Recognizing a Paenibacillus copper amine oxidase N-terminal domain with an antibody Fv

A surface that mixes charges with hydrophobic side chains poses two chemical problems at once: charged groups that lose water need new partners, and nonpolar groups need a close fit. The target here, a copper amine oxidase N-terminal domain-containing protein from Paenibacillus, presents such a surface. All structures and binding effects that follow come from computation, not measurement.

Target sequence: MMLKISVNNSALTTDSYPYTETSTNTTYVPIKFISERLGESVSWNRPKQEVTIKSKNSTIVRLTVGSKVAYVNDEEKMMPNTPVMPEFPNQVMVPLRFVSEVLGATINTTTINGTLHVNIKK

Starting Fv: VH: QVQLQQSGGGLVQPGGSMKIFCAASGFPFKFYDVDWVRQSPEKGLEWVAEIEPKGFDYETYYAESVKGRFTITRDDSKSRMSLQMNSLRAEDTGIYYCSGKTQSRSYWGQGTTVTVSS VL: DIQLTQTPLSLPVSLGDQASISCRSSQSFDNSNGYGYLHWYLQKPGQSPKLLIYKVSNRASGVPDRFSGSGSGTDFTLKISSVEAEDLGVYFCSQKGLLTTFGGGTKLEIK

Computed backbone of the complex, before any changes:
């Protein structure tokens, strides 16, 4: 296992299939898992291929699969890479750092014996 | 071995209710979009209802002809899905298939006949 | 709502002939963000439909290379380079946007 993710000191124990894209150095995670552990709501618009994240403090984040453009409270922001929807696990995967930062979370990473440990706190 | 095994069906009077079932094995059902498609001589293949996996909050979609009368559900822990059909009409008569789909894969059950007739 | 119109409704052929089936949609699927792709299914007599071609031109697992799909915009085509007896049945195109729709079907018949 090359990647371990913790959210608020709780390790992710699911088959969520996080991975790092080496060509862009982008770590991908399921948006649903991260948002649920941070207490945010997530909704999906299938025709637009758009994910909306509504935080408890009224921040609204909109992401589109295949687009580097995100909207944070209607302000355009660029992601390092696009959200994707791989055939398995058939869910939206997002750039971890970008999403964590726009949701106000802090990311700490460390590499131990070839395993990347990513700790997300809010 | 991939299998979608259907059960239920049969004859029902107009205005009646029926529930039909589909049990999946041999593939990771919880990651699939699942739907019901019916077939009749008059209309060919007609999509009826769909329920997305947990990653999309189990969002449901219905054909206009069945909206408000039919309810699709899934139970990922048992790899099962069902269709509850209420206020049945003669036009609902047909062979009902369950199906599980991804971007590159589509598995179908054997079909079960629903006949709405007095 | 997207309507899919298939032509012809019936296609009689001799074994070894090339066959071509058309599907036209009421709206374009030209898709910058990946939803609403066109697919082809074959339903052999007495069987459930089986996926033949997904996303316009990709053969599903186990589908012989005599089947090919093409098209863009509103016009899509399924071709069979040399019809075999096992190809008999009804061919459906399908799309998945907000809702799923199927074409009316094309019956491939051996003369």
């Amino acid at each position: 296992m090359m990647l371990k993710i913790s959210v608020n000191n709780s390790a992710l124990t699911t088959d969520s299939y996080p991975y790092t894209e080496t060509s862009t150095n982008t770590t991908y995670v399921p948006i649903k898992f991260i948002s649920e552990r941070l207490g945010e709501s997530v909704s999906w618009n299938r025709p637009k291929q758009e994910v909306t994240i509504k935080s408890k403090n009224s921040t609204i984040v909109r992401l589109t699969v295949g687009s580097k453009v995100a909207y944070v409270n209607d302000e355009e922001k660029m992601m390092p890479n696009t959200p994707v929807m791989p055939e398995f696990p058939n869910q939206v995967m997002v750039p971890l750092r970008f999403v964590s930062e726009v949701l106000g979370a802090t990311i700490n990473t460390t590499t131990i014996n070839g395993t990347l440990h990513v700790n997300i706190k809010k | 071995q991939v299998q979608l095994q259907q059960s239920g069906g049969g004859l029902v009077q107009p205005g009646g209710s029926m529930k039909i079932f589909c049990a999946a094995s041999g593939f990771p059902f919880k990651f699939y979009d699942v739907d019901w498609v019916r077939q009749s001589p008059e209309k060919g293949l007609e999509w009826v209802a769909e329920i997305e996996p947990k990653g999309f909050d189990y969002e449901t979609y219905y054909a206009e002809s069945v909206k408000g009368r039919f309810t699709i559900t899934r139970d990922d822990s048992k790899s099962r899905m069902s269709l509850q059909m209420n206020s049945l009409r003669a036009e609902d008569t047909g062979i009902y298939y369950c199906s599980g789909k991804t971007q590159s894969r589509s598995y179908w059950g054997q079909g079960t006949t629903v006949t709405v007739s007095s | 709502d997207i309507q899919l119109t298939q032509t012809p409704l019936s296609l009689p052929v001799s074994l070894g002939d090339q066959a071509s089936i058309s599907c036209r949609s009421s709206q374009s699927f030209d898709n910058s963000n990946g939803y609403g792709y066109l697919h082809w299914y074959l339903q052999k007599p007495g069987q459930s439909p089986k996926l033949l071609i997904y996303k316009v031109s990709n053969r599903a697992s186990g589908v012989p290379d005599r089947f090919s799909g093409s098209g863009s915009g509103t016009d899509f085509t399924l071709k069979i380079s040399s019809v075999e007896a096992e190809d008999l049945g009804v061919y459906f195109c399908s799309q998945k946007g907000l809702l799923t729709t199927f074409g009316g079907g094309t019956k491939l018949e051996i003369k």

Residues are numbered sequentially along each chain, without an antibody numbering scheme. At the start, heavy-chain E50 and E52 form salt bridges with target R46, as heavy-chain D57 does with target K32. Heavy-chain F31 rests on target F88 and P89, and heavy-chain F56 on a patch including target W44, M85 and V92. CDR-H3 hydrogen-bonds to target E87, while the light chain meets target R46, P47 and Q49. The starting Fv is the first running best.

The first design combines heavy-chain Q103→T with light-chain Y35→M, and predicted binding holds. The shorter threonine stays against target E87 but gives up a hydrogen bond to the target M85 backbone. Methionine lacks the hydroxyl that bonded to target R46 and only grazes the site. Neither bond appears essential, and neither mutation is kept.

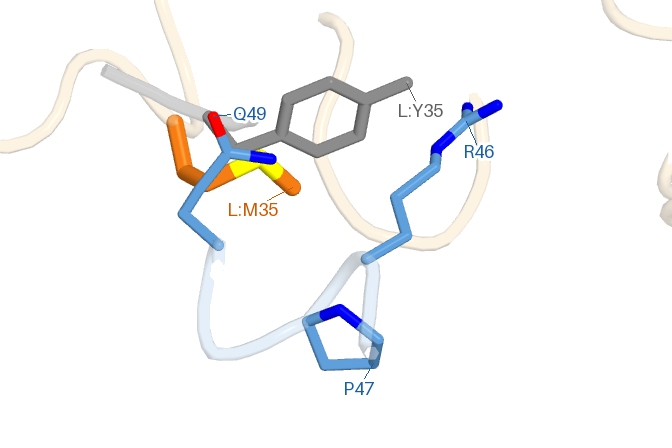
Light-chain Y35→M beside target R46, P47 and Q49, with the old side chain gray, the new one orange and the target blue. In every panel, a dashed line is a polar contact in that particular model; the text follows the consensus of the predictions, so the two can differ.

Light-chain N33→V with G97→Y, compared with the running best, is predicted to preserve affinity. Valine in CDR-L1 packs against target Q49, which asparagine only brushed. Tyrosine in CDR-L3 finds no steady partner, and the hydrogen bonds from light-chain positions 35 and 97 to target R46 disappear. The new packing may offset these losses; the running best stands.

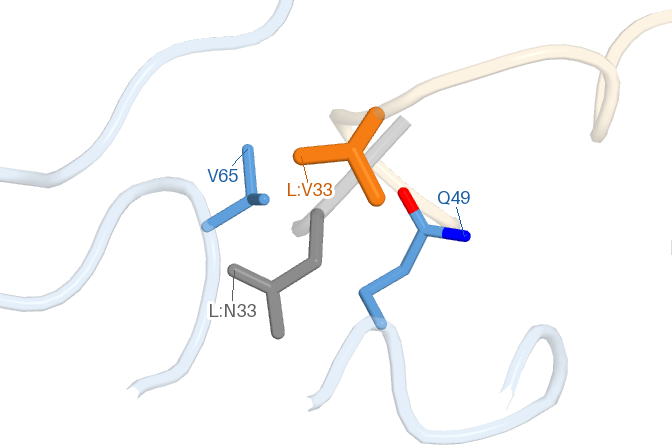
Light-chain N33→V near target Q49 and V65, with the old binder laid onto the new pose.

Heavy-chain P53→Y with light-chain G97→L is a predicted regression from the running best. Tyrosine in CDR-H2 gains hydrogen bonds to the backbone of target P89 and N90, but heavy-chain F31 loses its hold on both residues, and leucine forfeits the backbone bond to target R46. The large tyrosine may displace contacts as useful as those it makes.

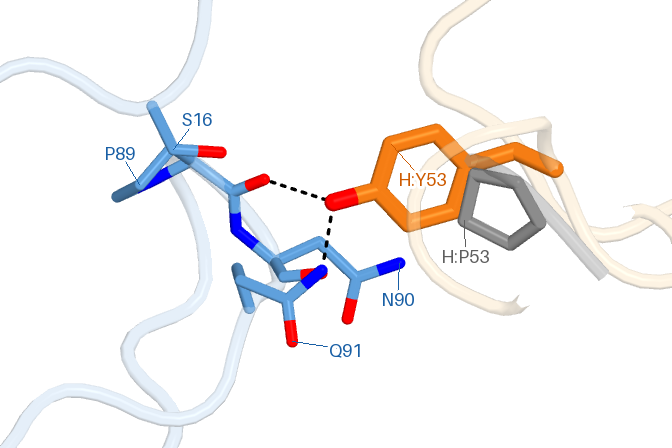
Heavy-chain P53→Y among target S16, P89, N90 and Q91.

Swapped into the running best, heavy-chain S104→D and R105→I severely impair predicted binding. No reliable pose emerges, so the new contacts are unknown. The serine hydrogen-bonded to target E87, with the arginine nearby. Replacing a donor with a carboxylate while removing a positive charge plausibly makes CDR-H3 repel that glutamate.

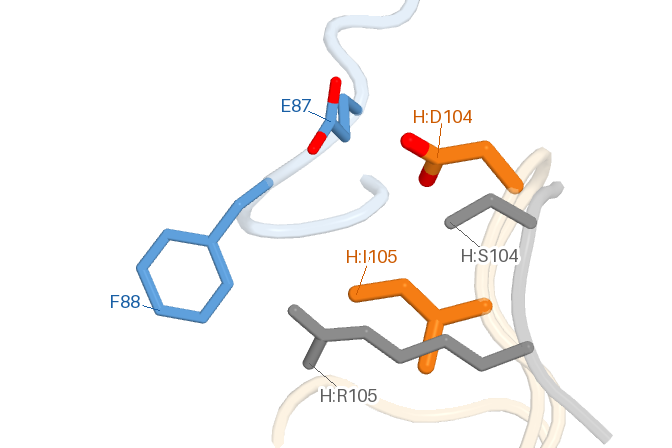
Heavy-chain S104→D and R105→I near target E87 and F88.

For heavy-chain Y32→R with G55→I, modelled binding worsens sharply, and the pose is too uncertain to interpret. The original residues only skim the target, tyrosine at N90 and glycine at K32 and Q91, so lost contacts explain little. They may instead shape their loops; glycine allows backbone angles that branched isoleucine resists.

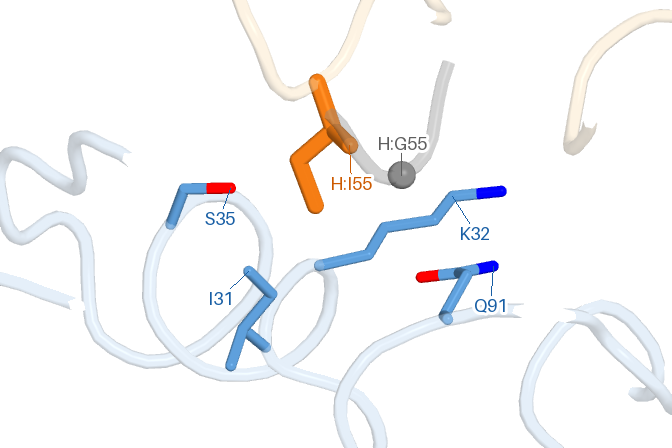
Heavy-chain G55→I near target I31, K32, S35 and Q91.

Heavy-chain P53→N with light-chain G97→Y is predicted to enhance affinity. Asparagine hydrogen-bonds to the backbone of target N90, which proline scarcely reached, and tyrosine trades glycine's bond to target R46 for packing on target P47. Heavy-chain Q103 moves its hydrogen bond from the target M85 backbone to N90. Unlike the earlier tyrosine at heavy-chain 53, the compact amide leaves F31 in place, which may help, though neither mutation is tested alone. Both enter the new running best.

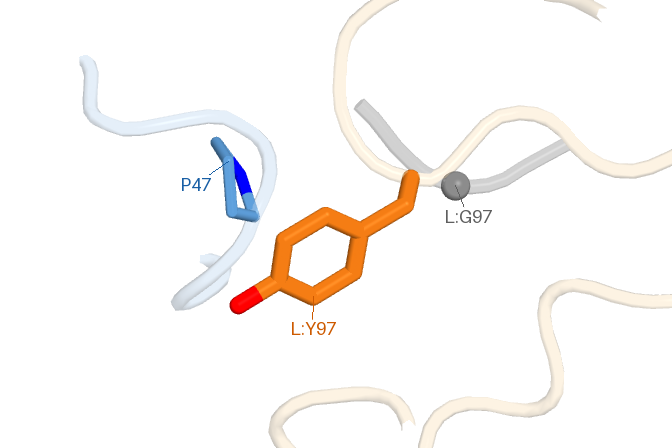
Light-chain G97→Y beside target P47.

Heavy-chain E52→D with light-chain Y97→F brings no appreciable change in predicted binding. The shorter acid still forms a salt bridge with target R46, and phenylalanine still covers target P47. Charge at the first position and a ring at the second seem to suffice, and the running best stays.

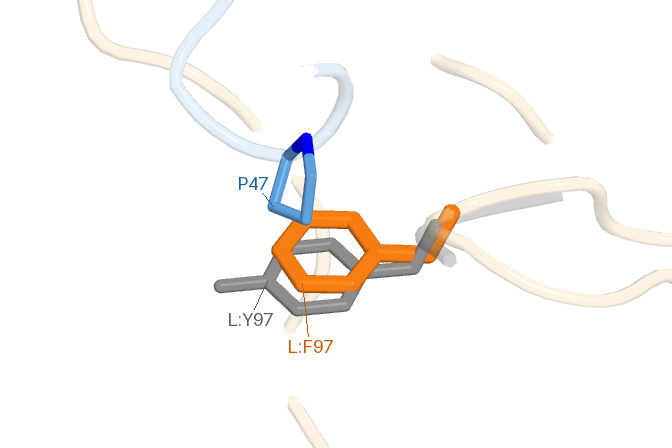
Light-chain Y97→F beside target P47.

Introducing light-chain S32→D and Y35→M does little to alter modelled binding. Neither serine nor aspartate engages the target steadily, and the tyrosine, by now only brushing target Q49, has little to lose. These CDR-L1 positions appear peripheral in this pose.

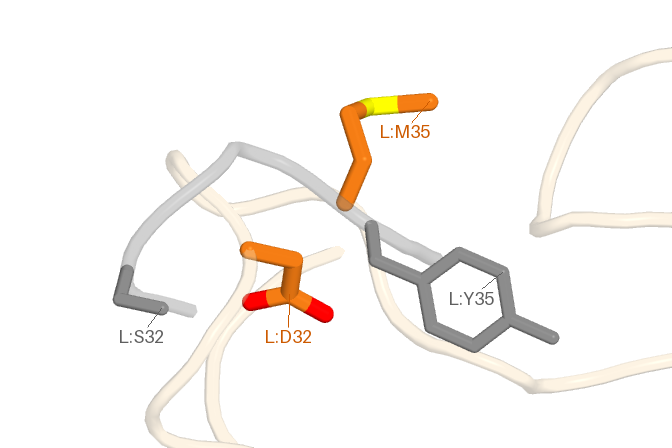
Light-chain Y35→M and S32→D, with the old binder laid onto the new pose and no target residue close enough to draw.

With heavy-chain F31→M and D33→S, predicted binding worsens. Methionine keeps target F88 and P89 but exchanges target Y17 for D15, and serine loses aspartate's faint contact with target N90. Elsewhere, a salt bridge between heavy-chain R105 and target E87 breaks. A flexible thioether may fit this aromatic patch less well than a ring, although the serine could also be responsible.

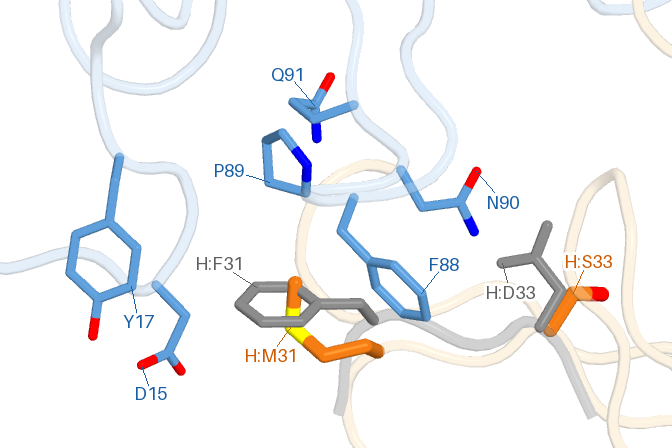
Heavy-chain F31→M and D33→S among target D15, Y17, F88, P89, N90 and Q91.

Heavy-chain K30→E with light-chain Y35→N is expected to preserve affinity. Lysine lies at the fringe of target D15 and Y17, and tyrosine at that of target Q49; neither replacement makes a lasting contact. The charge reversal is probably tolerated because the position remains surrounded by water.

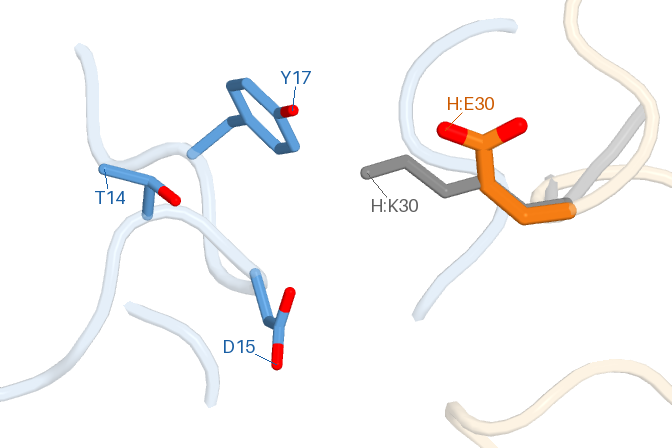
Heavy-chain K30→E near target T14, D15 and Y17.

Heavy-chain F31→W with light-chain K96→E marks a predicted step back from the running best. Tryptophan retains phenylalanine's contacts and adds target Q91. Glutamate removes a like charge beside target R46, which looks favorable, yet it loses lysine's packing there and the salt bridge from heavy-chain E52 disappears. Another acid may upset the arrangement around R46, or the larger ring may shift the pose.

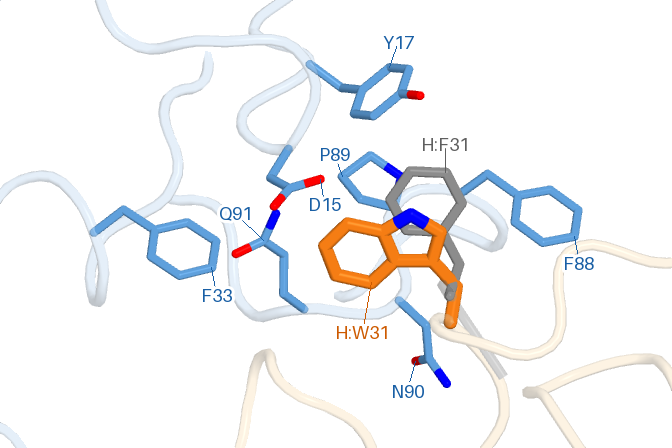
Heavy-chain F31→W among target D15, Y17, F33, F88, P89, N90 and Q91.

Placed in the running best, heavy-chain Y32→V and F56→V greatly impair modelled binding. Valine 32 gains packing on target F88, but valine 56 no longer reaches target W44, M85 and V92. Heavy-chain E50 and Y61 also lose their hold on target R46. Vacating the hydrophobic patch is a likely cost, though the loss of heavy-chain Y32 may contribute.

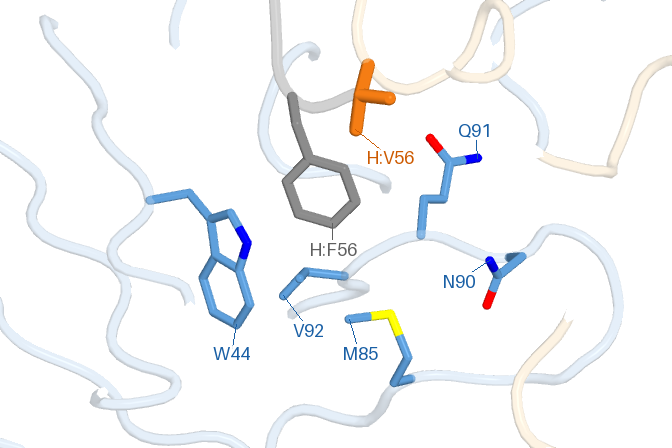
Heavy-chain F56→V facing target W44, M85, N90, Q91 and V92.

When heavy-chain F56→Y accompanies light-chain L98→G, predicted binding falls steeply. Tyrosine keeps target W44 and touches Q91 but leaves M85 and V92, perhaps because its hydroxyl suits nonpolar surroundings poorly. Glycine abandons both the packing on target P47 and the backbone bond to target R46. Separate parts of the interface loosen together, so the cost cannot be apportioned.

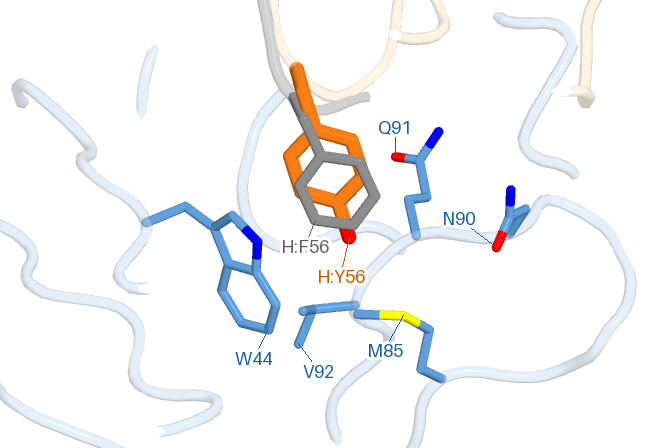
Heavy-chain F56→Y facing target W44, M85, N90, Q91 and V92.

Heavy-chain D33→Y with light-chain L98→I is predicted to reduce affinity. Tyrosine, like aspartate, only skims target N90, and isoleucine reproduces leucine's contacts with target R46 and P47. Heavy-chain Q103 loses its hydrogen bond to target N90, but otherwise the contacts leave the decline unexplained.

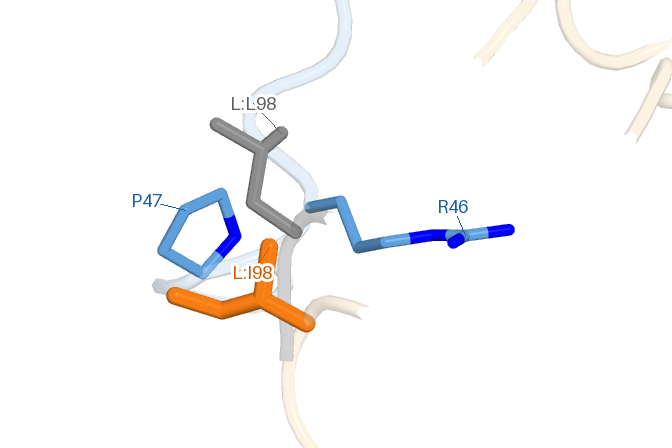
Light-chain L98→I beside target R46 and P47.

Light-chain Y35→R with L98→F represents no real change from the running best in predicted binding. Arginine finds no stable partner, while phenylalanine preserves the packing on target P47 and the backbone bond to target R46. Position 98 apparently accommodates a larger hydrophobic group.

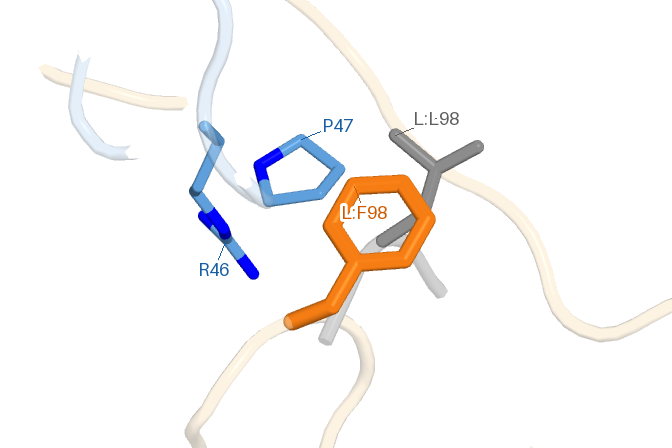
Light-chain L98→F beside target R46 and P47.

Substituted into the running best, light-chain S32→N and Y97→W leave modelled binding about the same. Position 32 remains out of contact, and tryptophan lies on target P47 as tyrosine does. Aromatic faces pack well against proline, and all three rings tried at position 97 seem to serve.

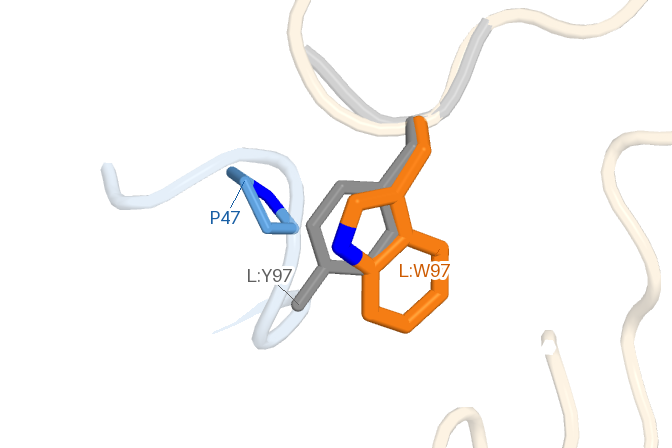
Light-chain Y97→W beside target P47.

With heavy-chain D33→F and T102→A, predicted binding improves. Phenylalanine packs against target N90, which aspartate and the earlier tyrosine only approached. Alanine surrenders threonine's hydrogen bond to target E87 and most of its packing, while heavy-chain Q103 settles against that glutamate. The smaller residue may make room for the ring, but their contributions are not separated. Both mutations are kept.

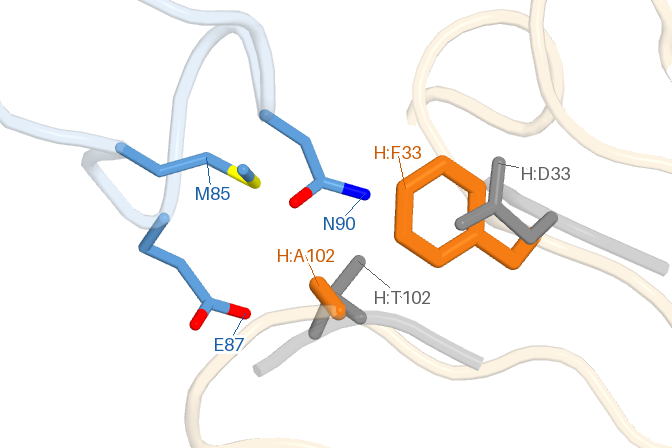
Heavy-chain T102→A and D33→F near target M85, E87 and N90.

This last design is the best overall, carrying heavy-chain D33→F, P53→N and T102→A with light-chain G97→Y. Its interface is modelled with confidence, and its predicted binding is far better than that of the start.

Final Fv: VH: QVQLQQSGGGLVQPGGSMKIFCAASGFPFKFYFVDWVRQSPEKGLEWVAEIENKGFDYETYYAESVKGRFTITRDDSKSRMSLQMNSLRAEDTGIYYCSGKAQSRSYWGQGTTVTVSS VL: DIQLTQTPLSLPVSLGDQASISCRSSQSFDNSNGYGYLHWYLQKPGQSPKLLIYKVSNRASGVPDRFSGSGSGTDFTLKISSVEAEDLGVYFCSQKYLLTTFGGGTKLEIK

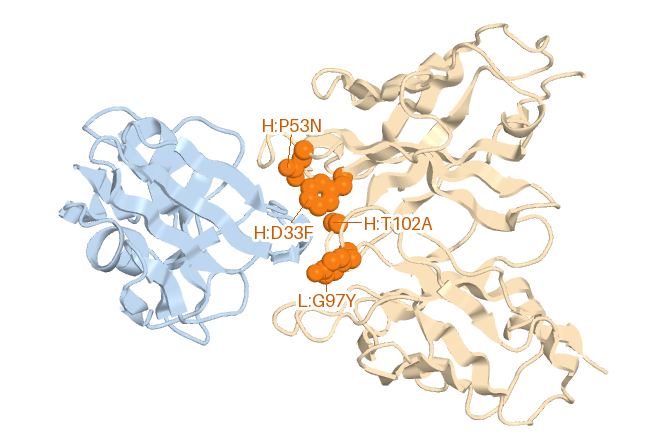
The final complex, with the target pale blue, the binder pale orange and side chains that differ from the start as orange spheres.

On this target, the predictions favor phenylalanine at heavy-chain 31, against target Y17, F88 and P89, and at heavy-chain 56, against target W44, M85 and V92. They favor acids at heavy-chain 50 and 52 for target R46 and at 57 for target K32, with heavy-chain S104 and R105 answering target E87. Target N90 is best served by heavy-chain F33, N53 and Q103, alongside a small residue at heavy-chain 102. Target P47 suits an aromatic ring at light-chain 97 and leucine or phenylalanine at light-chain 98, whose backbone bonds to target R46. Heavy-chain 30 and light-chain 32 and 35 appear permissive.

Because every mutation is tested with a partner, the cautions are inferences. The predictions disfavor adding negative charge beside target E87, replacing either heavy-chain F31 or F56, disturbing heavy-chain Y32 or G55, placing an acid at light-chain 96, and stripping the side chain from light-chain 98. A new contact seems most useful when the existing hydrophobic packing and salt bridges survive it.